# Minibinder substitutions against arsenate reductase

The target is arsenate reductase from Pseudomonadota.

Target sequence: MSLTIYHNPKCSKSRATLAIIREAGIEPTIVEYLNTPLTVAEIKRLLMESELSPFDAIRKEVDVYQQYIANQTLTDDEIIELIATYPALLNRPFVSGPKGAKLCRPPELVKALL

Starting binder: HRRQSRAQNRRVRRLVRRVKRFMRRVEKRGLAKTQRARRLFVKLIVLVRKAQRRVQNGRSTRRVVRKLRRAYRQLRALV

Predicted starting complex, target first:
Amino acid sequence: MSLTIYHNPKCSKSRATLAIIREAGIEPTIVEYLNTPLTVAEIKRLLMESELSPFDAIRKEVDVYQQYIANQTLTDDEIIELIATYPALLNRPFVSGPKGAKLCRPPELVKALL
Amino acid sequence: HRRQSRAQNRRVRRLVRRVKRFMRRVEKRGLAKTQRARRLFVKLIVLVRKAQRRVQNGRSTRRVVRKLRRAYRQLRALV
Repeated sequence: MSLTIYHNPKCSKSRATLAIIREAGIEPTIVEYLNTPLTVAEIKRLLMESELSPFDAIRKEVDVYQQYIANQTLTDDEIIELIATYPALLNRPFVSGPKGAKLCRPPELVKALL
Repeated sequence: HRRQSRAQNRRVRRLVRRVKRFMRRVEKRGLAKTQRARRLFVKLIVLVRKAQRRVQNGRSTRRVVRKLRRAYRQLRALV
């Protein structure tokens, strides 16, 4: 049984999600995706398993969104390539495991993966 | 028979480096100011990454390189 959390330690929701996992007695694999960017394949898998479109998985407050996404129509594949190029564009935290994946906003959504 | 020679791969890698240098300059100086320029910049991101994957995997790069050169010329003309 293993969970992976795609973690940003500066994000309160990411920290809260990790705490919920640990309170359940699970030590997850922690991927700091800002330091170890996800591949296109990993992003596609997370989105498919989370049932999210690429647009639903991005942070709208970052400069990359305003420069390249906000005022033009991009394909799903183009957005995925942008996430792979600019990791800060990915919303957080994603958690994946045997039961699937979720964007844990709010953090309590992680309980479905436990 | 190989789909792409070592000489062709070296040429593609040089093109990718040149395009990436240009892309860094565009970002640093904020040169992509129109919607069309920003669309072309995203296209360059996609094509550079596709070209790199095809080189890495030993796949033909001819079509992706043609598209990359075209998008590169188009954005250079706008900035």

Every structure and outcome here is a computed prediction, not a laboratory measurement.

## R38K and R39H

The first candidate, R38K with R39H, is predicted to bind worse than the starting design. Both positions lie on the binder's second helix. Lys38 keeps the old arginine's packing against target Tyr68 and adds Gln67, while His39 trades a salt bridge with target Glu78 for a hydrogen bond to Gln72. Histidine is shorter than arginine and mostly uncharged, so the lost ion pair is a plausible cost. Neither substitution is kept.

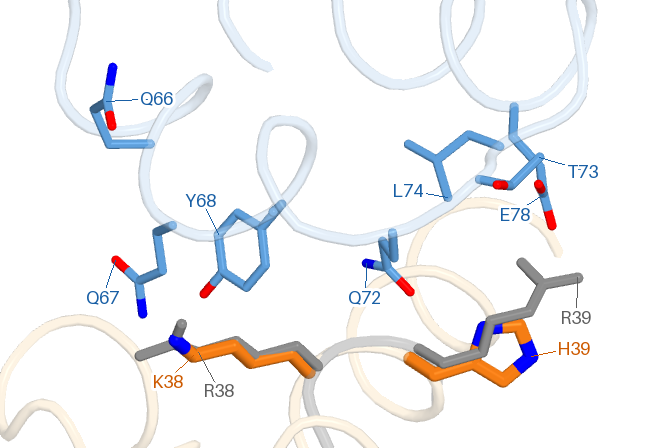
R38K and R39H near target Gln67, Tyr68, Gln72 and Glu78, with old side chains in gray, new ones in orange and target residues in blue. These views use one predicted model apiece and draw its polar contacts as dashes; the text follows the consensus of the predictions, so the two can differ.

## Q35L and R49T

Together, Q35L and R49T are predicted to be severely damaging. In the starting design's second helix, Gln35 hydrogen-bonds to the backbone of target Asn71, and Arg49 lies against Glu81 and Ala84, pairing with the glutamate's charge. Leucine cannot make that hydrogen bond, nor threonine the salt bridge. The candidate has no reliable placement on the target, so the blame cannot be divided, and it is discarded.

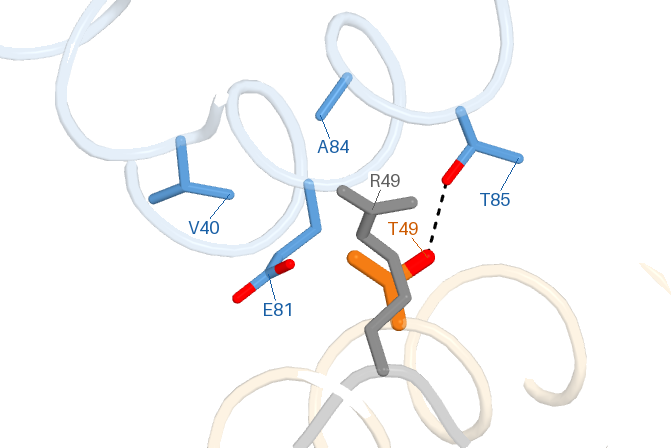
R49T beside target Val40, Glu81, Ala84 and Thr85.

## V42F

V42F is a much poorer predicted binder than the starting design. Binder Val42, midway along the second helix, nestles against target Tyr68 and Leu74. With phenylalanine there, no convincing complex emerges. I infer that the space suits a compact hydrophobic group and cannot take a ring. Valine stays.

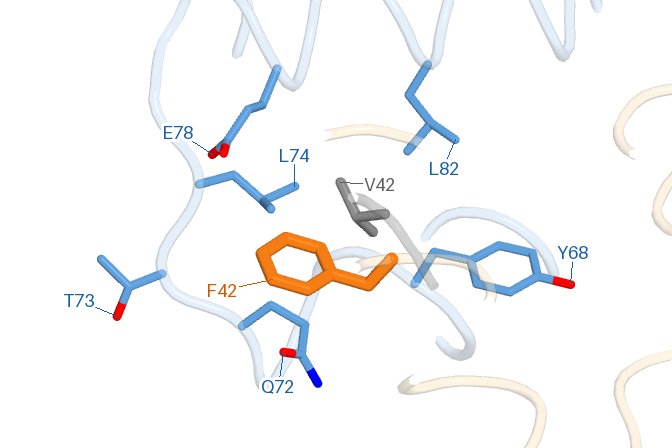
V42F among target Tyr68, Leu74, Glu78 and Leu82.

## R49G

R49G outperforms the starting design in silico and becomes the best design so far. Binder position 49 gives up its salt bridge with target Glu81 and its packing on Ala84, and the glycine only grazes Glu81. One helical turn along, binder Arg53, already paired with Glu81, now also packs against target Val40. Removing a bulky, like-charged neighbor may let Arg53 settle better, enough to offset glycine's usual cost in a helix.

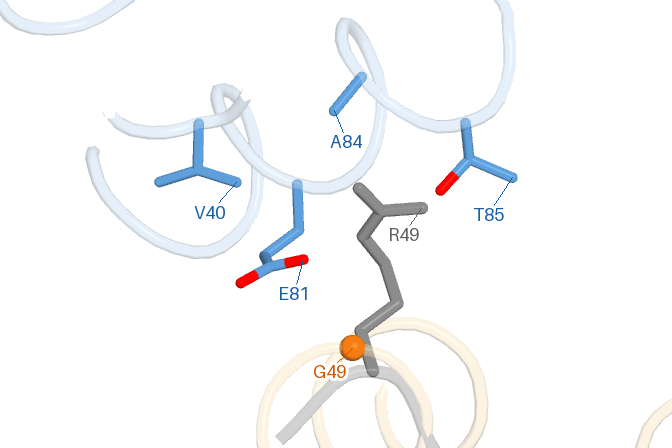
R49G beside target Val40, Glu81, Ala84 and Thr85.

## A32V and R38K

Adding A32V and R38K is expected to help, and both are carried forward. Ala32, in the loop between the binder's first two helices, has no lasting target contact, whereas Val32 hydrogen-bonds through its backbone to target Gln67. Lys38 rests against Gln67 where the arginine lay against Tyr68, and binder Glu27 gains a hydrogen bond to that tyrosine.

Since the loop's new bond uses the main chain, valine may act by shaping the loop, though neither substitution can be credited alone. Lys38's presence here does strengthen the suspicion that His39 was the earlier problem.

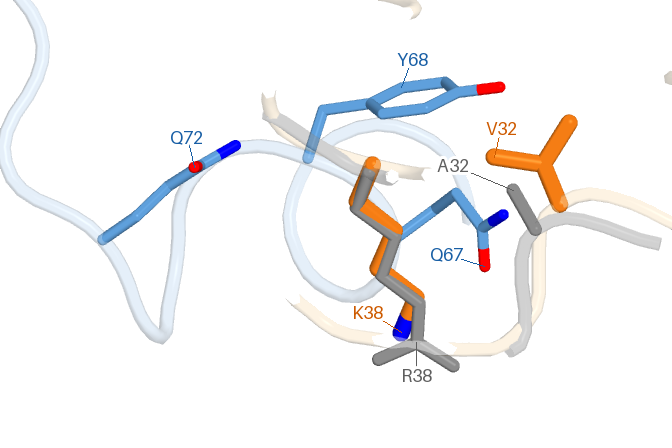
A32V and R38K near target Gln67, Tyr68 and Gln72.

## V64I

V64I is predicted to be tolerated, with essentially no change from the best design so far. Position 64 lies on the binder's third helix, where neither side chain holds a contact with the target. The extra methylene offers the interface nothing and is not adopted.

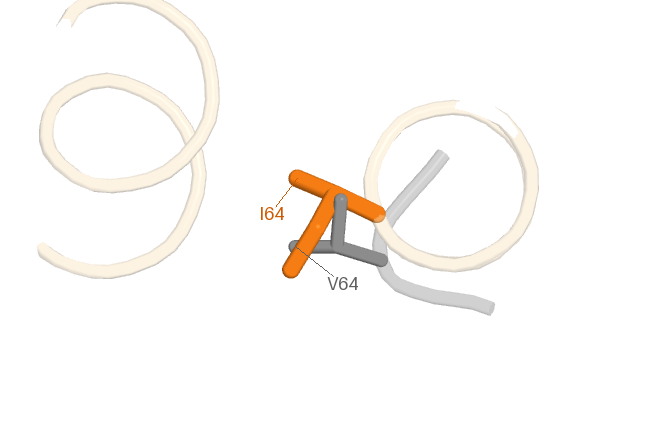
V64I, with no target residue close enough to be drawn.

## R53M

The R53M candidate is predicted to bind worse. Binder Arg53 lies against target Val40 and forms a salt bridge with Glu81, and methionine maintains neither contact. A long, flexible side chain seems insufficient without the positive charge, perhaps because the ion pair holds it in place. Arginine is retained.

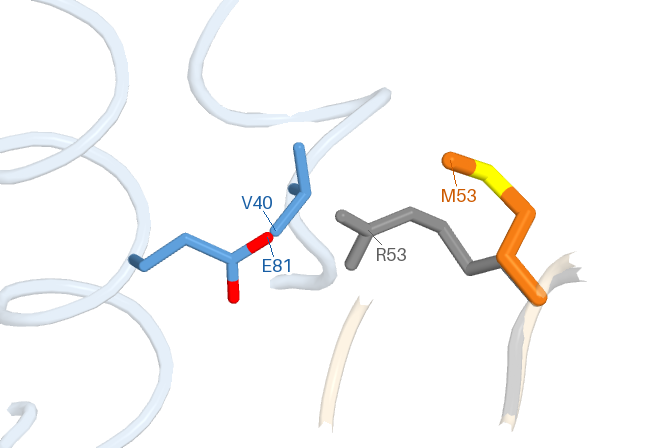
R53M beside target Val40 and Glu81.

## Q35A and R39H

Q35A combined with R39H underperforms in silico and is dropped. Alanine removes the hydrogen bond from binder Gln35 to the backbone of target Asn71. In the model of the best design so far, binder Arg39 only brushes target Gln72 and Thr73, and His39 makes similarly faint contact with Gln72. The clearer loss is thus at position 35, although histidine may contribute.

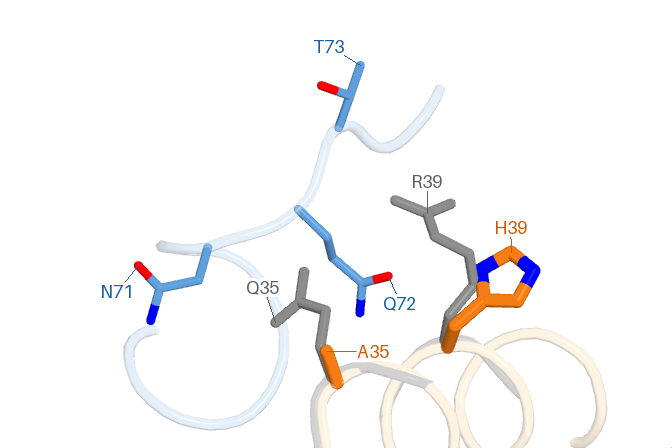
Q35A and R39H near target Asn71, Gln72 and Thr73.

## F41V and V46Q

F41V with V46Q is expected to hurt badly. On the binder's second helix, Val41 still meets target Tyr68, as the phenylalanine does, and Lys38 gains contact with that ring too. Gln46, however, hardly reaches target Glu78, whereas Val46 packs against both Glu78 and Glu81. A smaller surface at 41 and a floppy polar group at 46 could each loosen the fit. Neither goes forward.

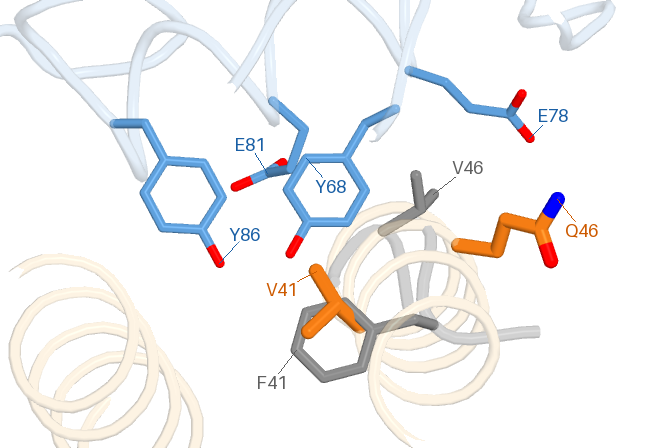
F41V and V46Q with target Tyr68, Glu78, Glu81 and Tyr86.

## F41I and V46I

The pair F41I and V46I is also predicted to bind far worse. Locally little changes, with binder Ile41 against target Tyr68 and Ile46 against Glu78 and Glu81. The losses are farther out, where binder Gln35 releases the Asn71 backbone and Arg53 leaves target Val40. Altered shapes in the middle of the helix may shift how both ends sit, even with hydrophobic character preserved. The candidate is set aside.

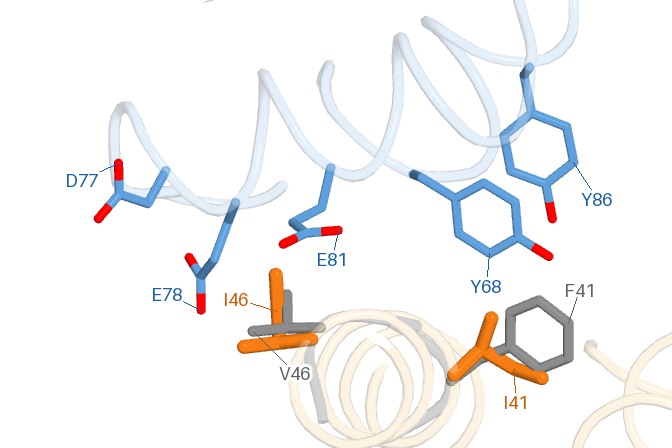
F41I and V46I with target Tyr68, Glu78, Glu81 and Tyr86.

## R53D

R53D makes a poorer predicted binder. The aspartate loses both the packing on target Val40 and the salt bridge with Glu81, being short and carrying the same charge as that glutamate. As with methionine, the simplest reading is that this binder position needs reach and positive charge, so Arg53 remains.

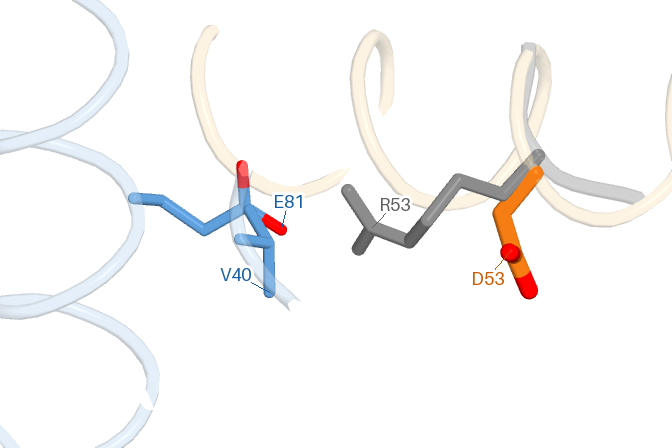
R53D beside target Val40 and Glu81.

## F41W and L47A

F41W together with L47A is predicted to be advantageous, giving a new best design so far. Binder Trp41 preserves the packing on target Tyr68 and adds hydrogen bonds to Tyr68 and Tyr86. Binder Lys38 now also rests on Tyr68 and Val42 reaches target Leu82, while Glu27 gives up its hydrogen bond to Tyr68.

An indole offers a broad aromatic face and an NH donor, a natural match for tyrosines. Position 47, on the same helix, has no persistent target contact before or after, so tryptophan is the likelier cause, though it is not tested alone.

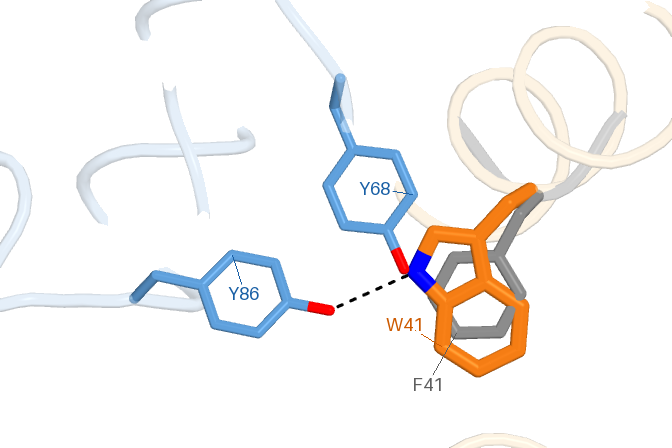
F41W beside target Tyr68 and Tyr86.

## K28A and W41V

With K28A and W41V, the design is predicted to bind worse. Position 28, on the binder's first helix, does not engage the target in either form. Val41 still touches target Tyr68 but loses the hydrogen bonds to the tyrosines, and binder Val42 parts from target Leu82. This fits a preference for a large aromatic at 41, and both substitutions are rejected.

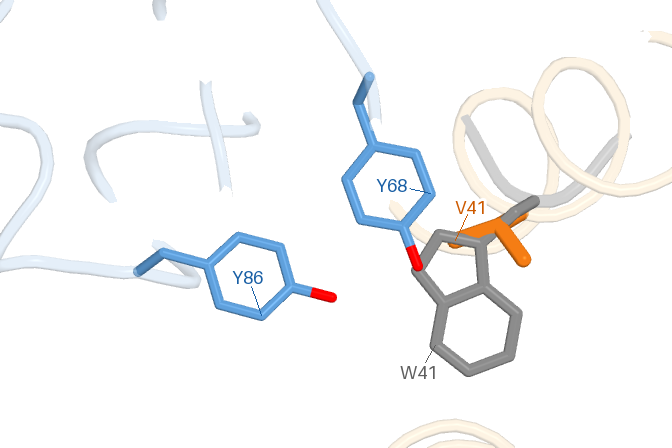
W41V beside target Tyr68 and Tyr86.

## I45V

I45V performs about as well in silico as the best design so far. Binder Ile45 packs against target Glu81, Thr85 and Tyr86, and the shorter valine keeps all but Tyr86. Meanwhile binder Glu27 recovers its hydrogen bond to Tyr68, which may compensate. Either branched side chain appears to fit, and isoleucine stays.

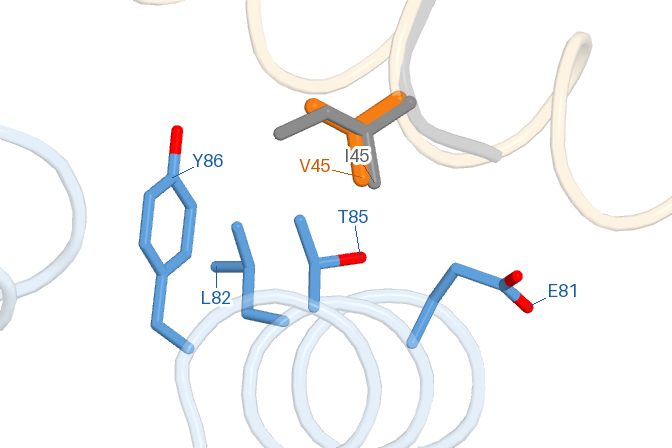
I45V among target Glu81, Leu82, Thr85 and Tyr86.

## V48I

V48I is expected neither to help nor to hurt. Although position 48 is on the binder's second helix, neither valine nor isoleucine makes sustained contact with the target. The conservative swap is not taken up.

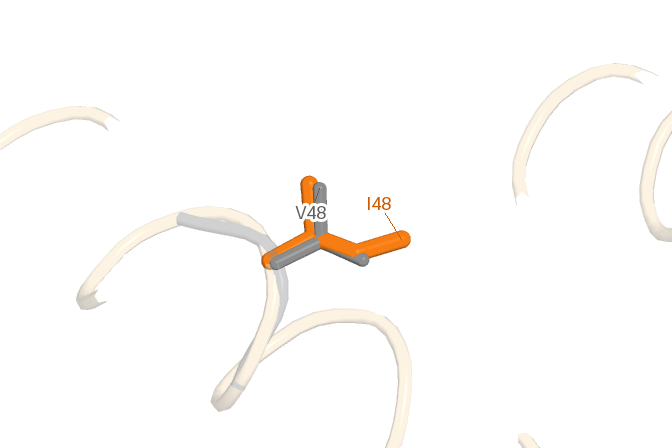
V48I, with no target residue near enough to show.

## Q52E and A71V

Predicted binding is about the same with Q52E and A71V. These binder positions, on the second and third helices respectively, lack stable target contacts before and after. That probably explains why the added charge and bulk matter so little. Neither is kept.

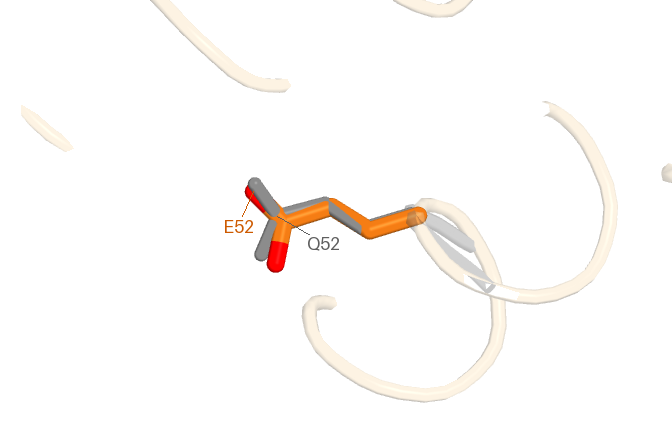
Q52E, with no target residue within drawing range.

## V46H and R53W

The candidate carrying V46H and R53W underperforms drastically in silico. Binder Val46 ordinarily fits against target Glu78 and Glu81, and Arg53 spans Val40 and Glu81. With rings at both positions, the binder finds no dependable docking arrangement. Crowding and the lost positive charge are both possible causes, and the pair is discarded.

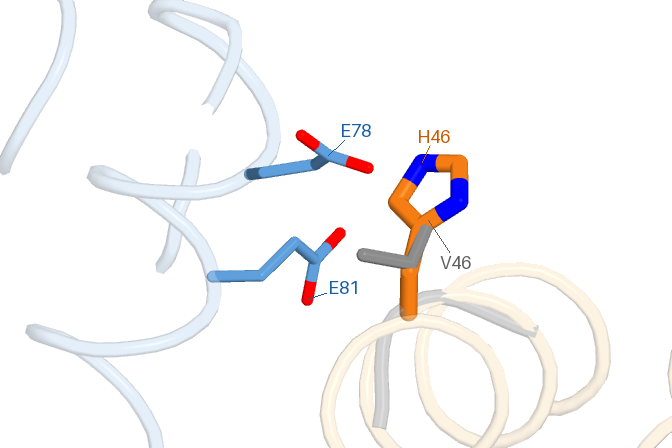
V46H near target Glu78 and Glu81, with the variant laid onto the earlier design's pose.

## V46I and R53E

V46I with R53E is predicted to be highly damaging. Binder Ile46 keeps its packing on target Glu78 and Glu81, but Glu53 loses Val40 and the salt bridge, and presumably repels Glu81. Although binder Ile45 gains target Leu82, Glu27 stops packing on Tyr86, Val32 loses its backbone bond to Gln67, and Val42 leaves Glu78.

Both candidates containing Ile46 fare very poorly and lose distant contacts, which casts suspicion on its extra bulk without isolating it. The best design so far stands.

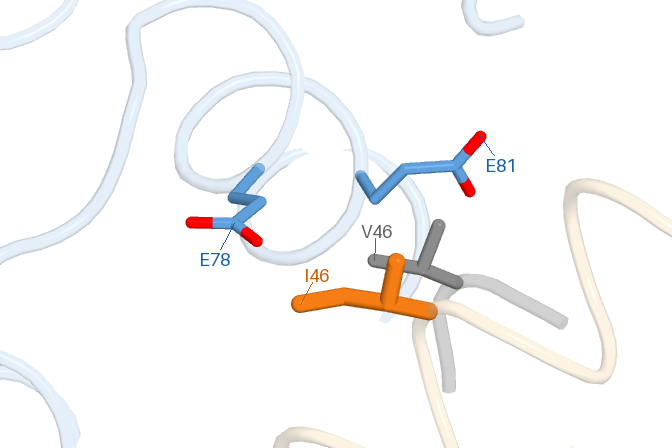
V46I beside target Glu78 and Glu81.

## E27N and K50E

E27N plus K50E is a poorer predicted binder and is not retained. Glu27, on the binder's first helix, packs against and hydrogen-bonds to target Tyr86, whereas Asn27 bonds to Asn71 and the Gln67 backbone. Binder position 50 goes from skimming target Glu81 to skimming Thr85. The whole binder docks differently, so these are more than local exchanges. Losing the Tyr86 anchor or bringing negative charge toward Glu81 could be responsible.

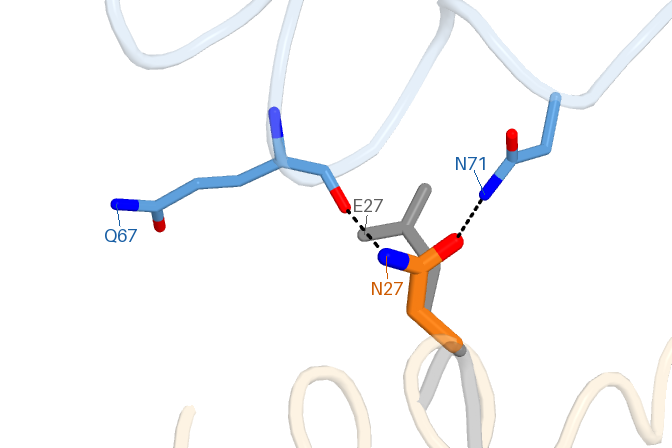
E27N near target Gln67 and Asn71, with the old binder laid onto the new pose.

## The final design

The best design overall carries A32V, R38K, F41W, L47A and R49G. It is predicted to bind far better than the starting design, with a confidently modelled interface.

Final binder: HRRQSRAQNRRVRRLVRRVKRFMRRVEKRGLVKTQRAKRLWVKLIVAVGKAQRRVQNGRSTRRVVRKLRRAYRQLRALV

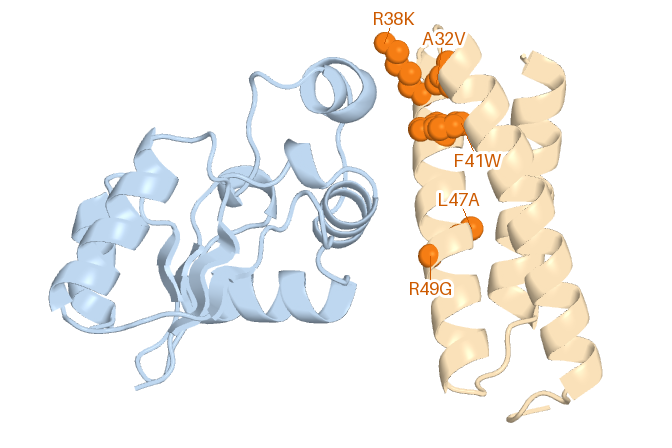
The final complex, with the target in pale blue, the binder in pale orange and side chains that differ from the start as orange spheres.

## What this target wants from a binder

The predictions favor a helix laid across the target's Tyr68, Tyr86 and the acidic stretch bearing Glu78 and Glu81. At the tyrosines, they favor a large aromatic at binder position 41, ideally the hydrogen-bonding tryptophan, with Glu27 engaging Tyr86. The center calls for compact, branched hydrophobic side chains: valine at 42 and 46, and isoleucine or valine at 45.

At one end, the favored design holds target Gln67 with Lys38 and the Val32 backbone, and the Asn71 backbone with Gln35. At the other, it uses Arg53 to reach target Glu81 and Val40, with glycine preferred over arginine at 49. Binder Arg39 pairs with Glu78 in the final model, though not in every model along the way.

The predictions argue against a ring at 42 and a neutral or acidic residue at 53. From paired substitutions, they also caution against shrinking 41, enlarging 46, putting histidine at 39, or removing the polar anchors at 27 and 35. The changes tried at binder positions 48, 52, 64 and 71, which have no lasting target contact, leave predicted binding about the same.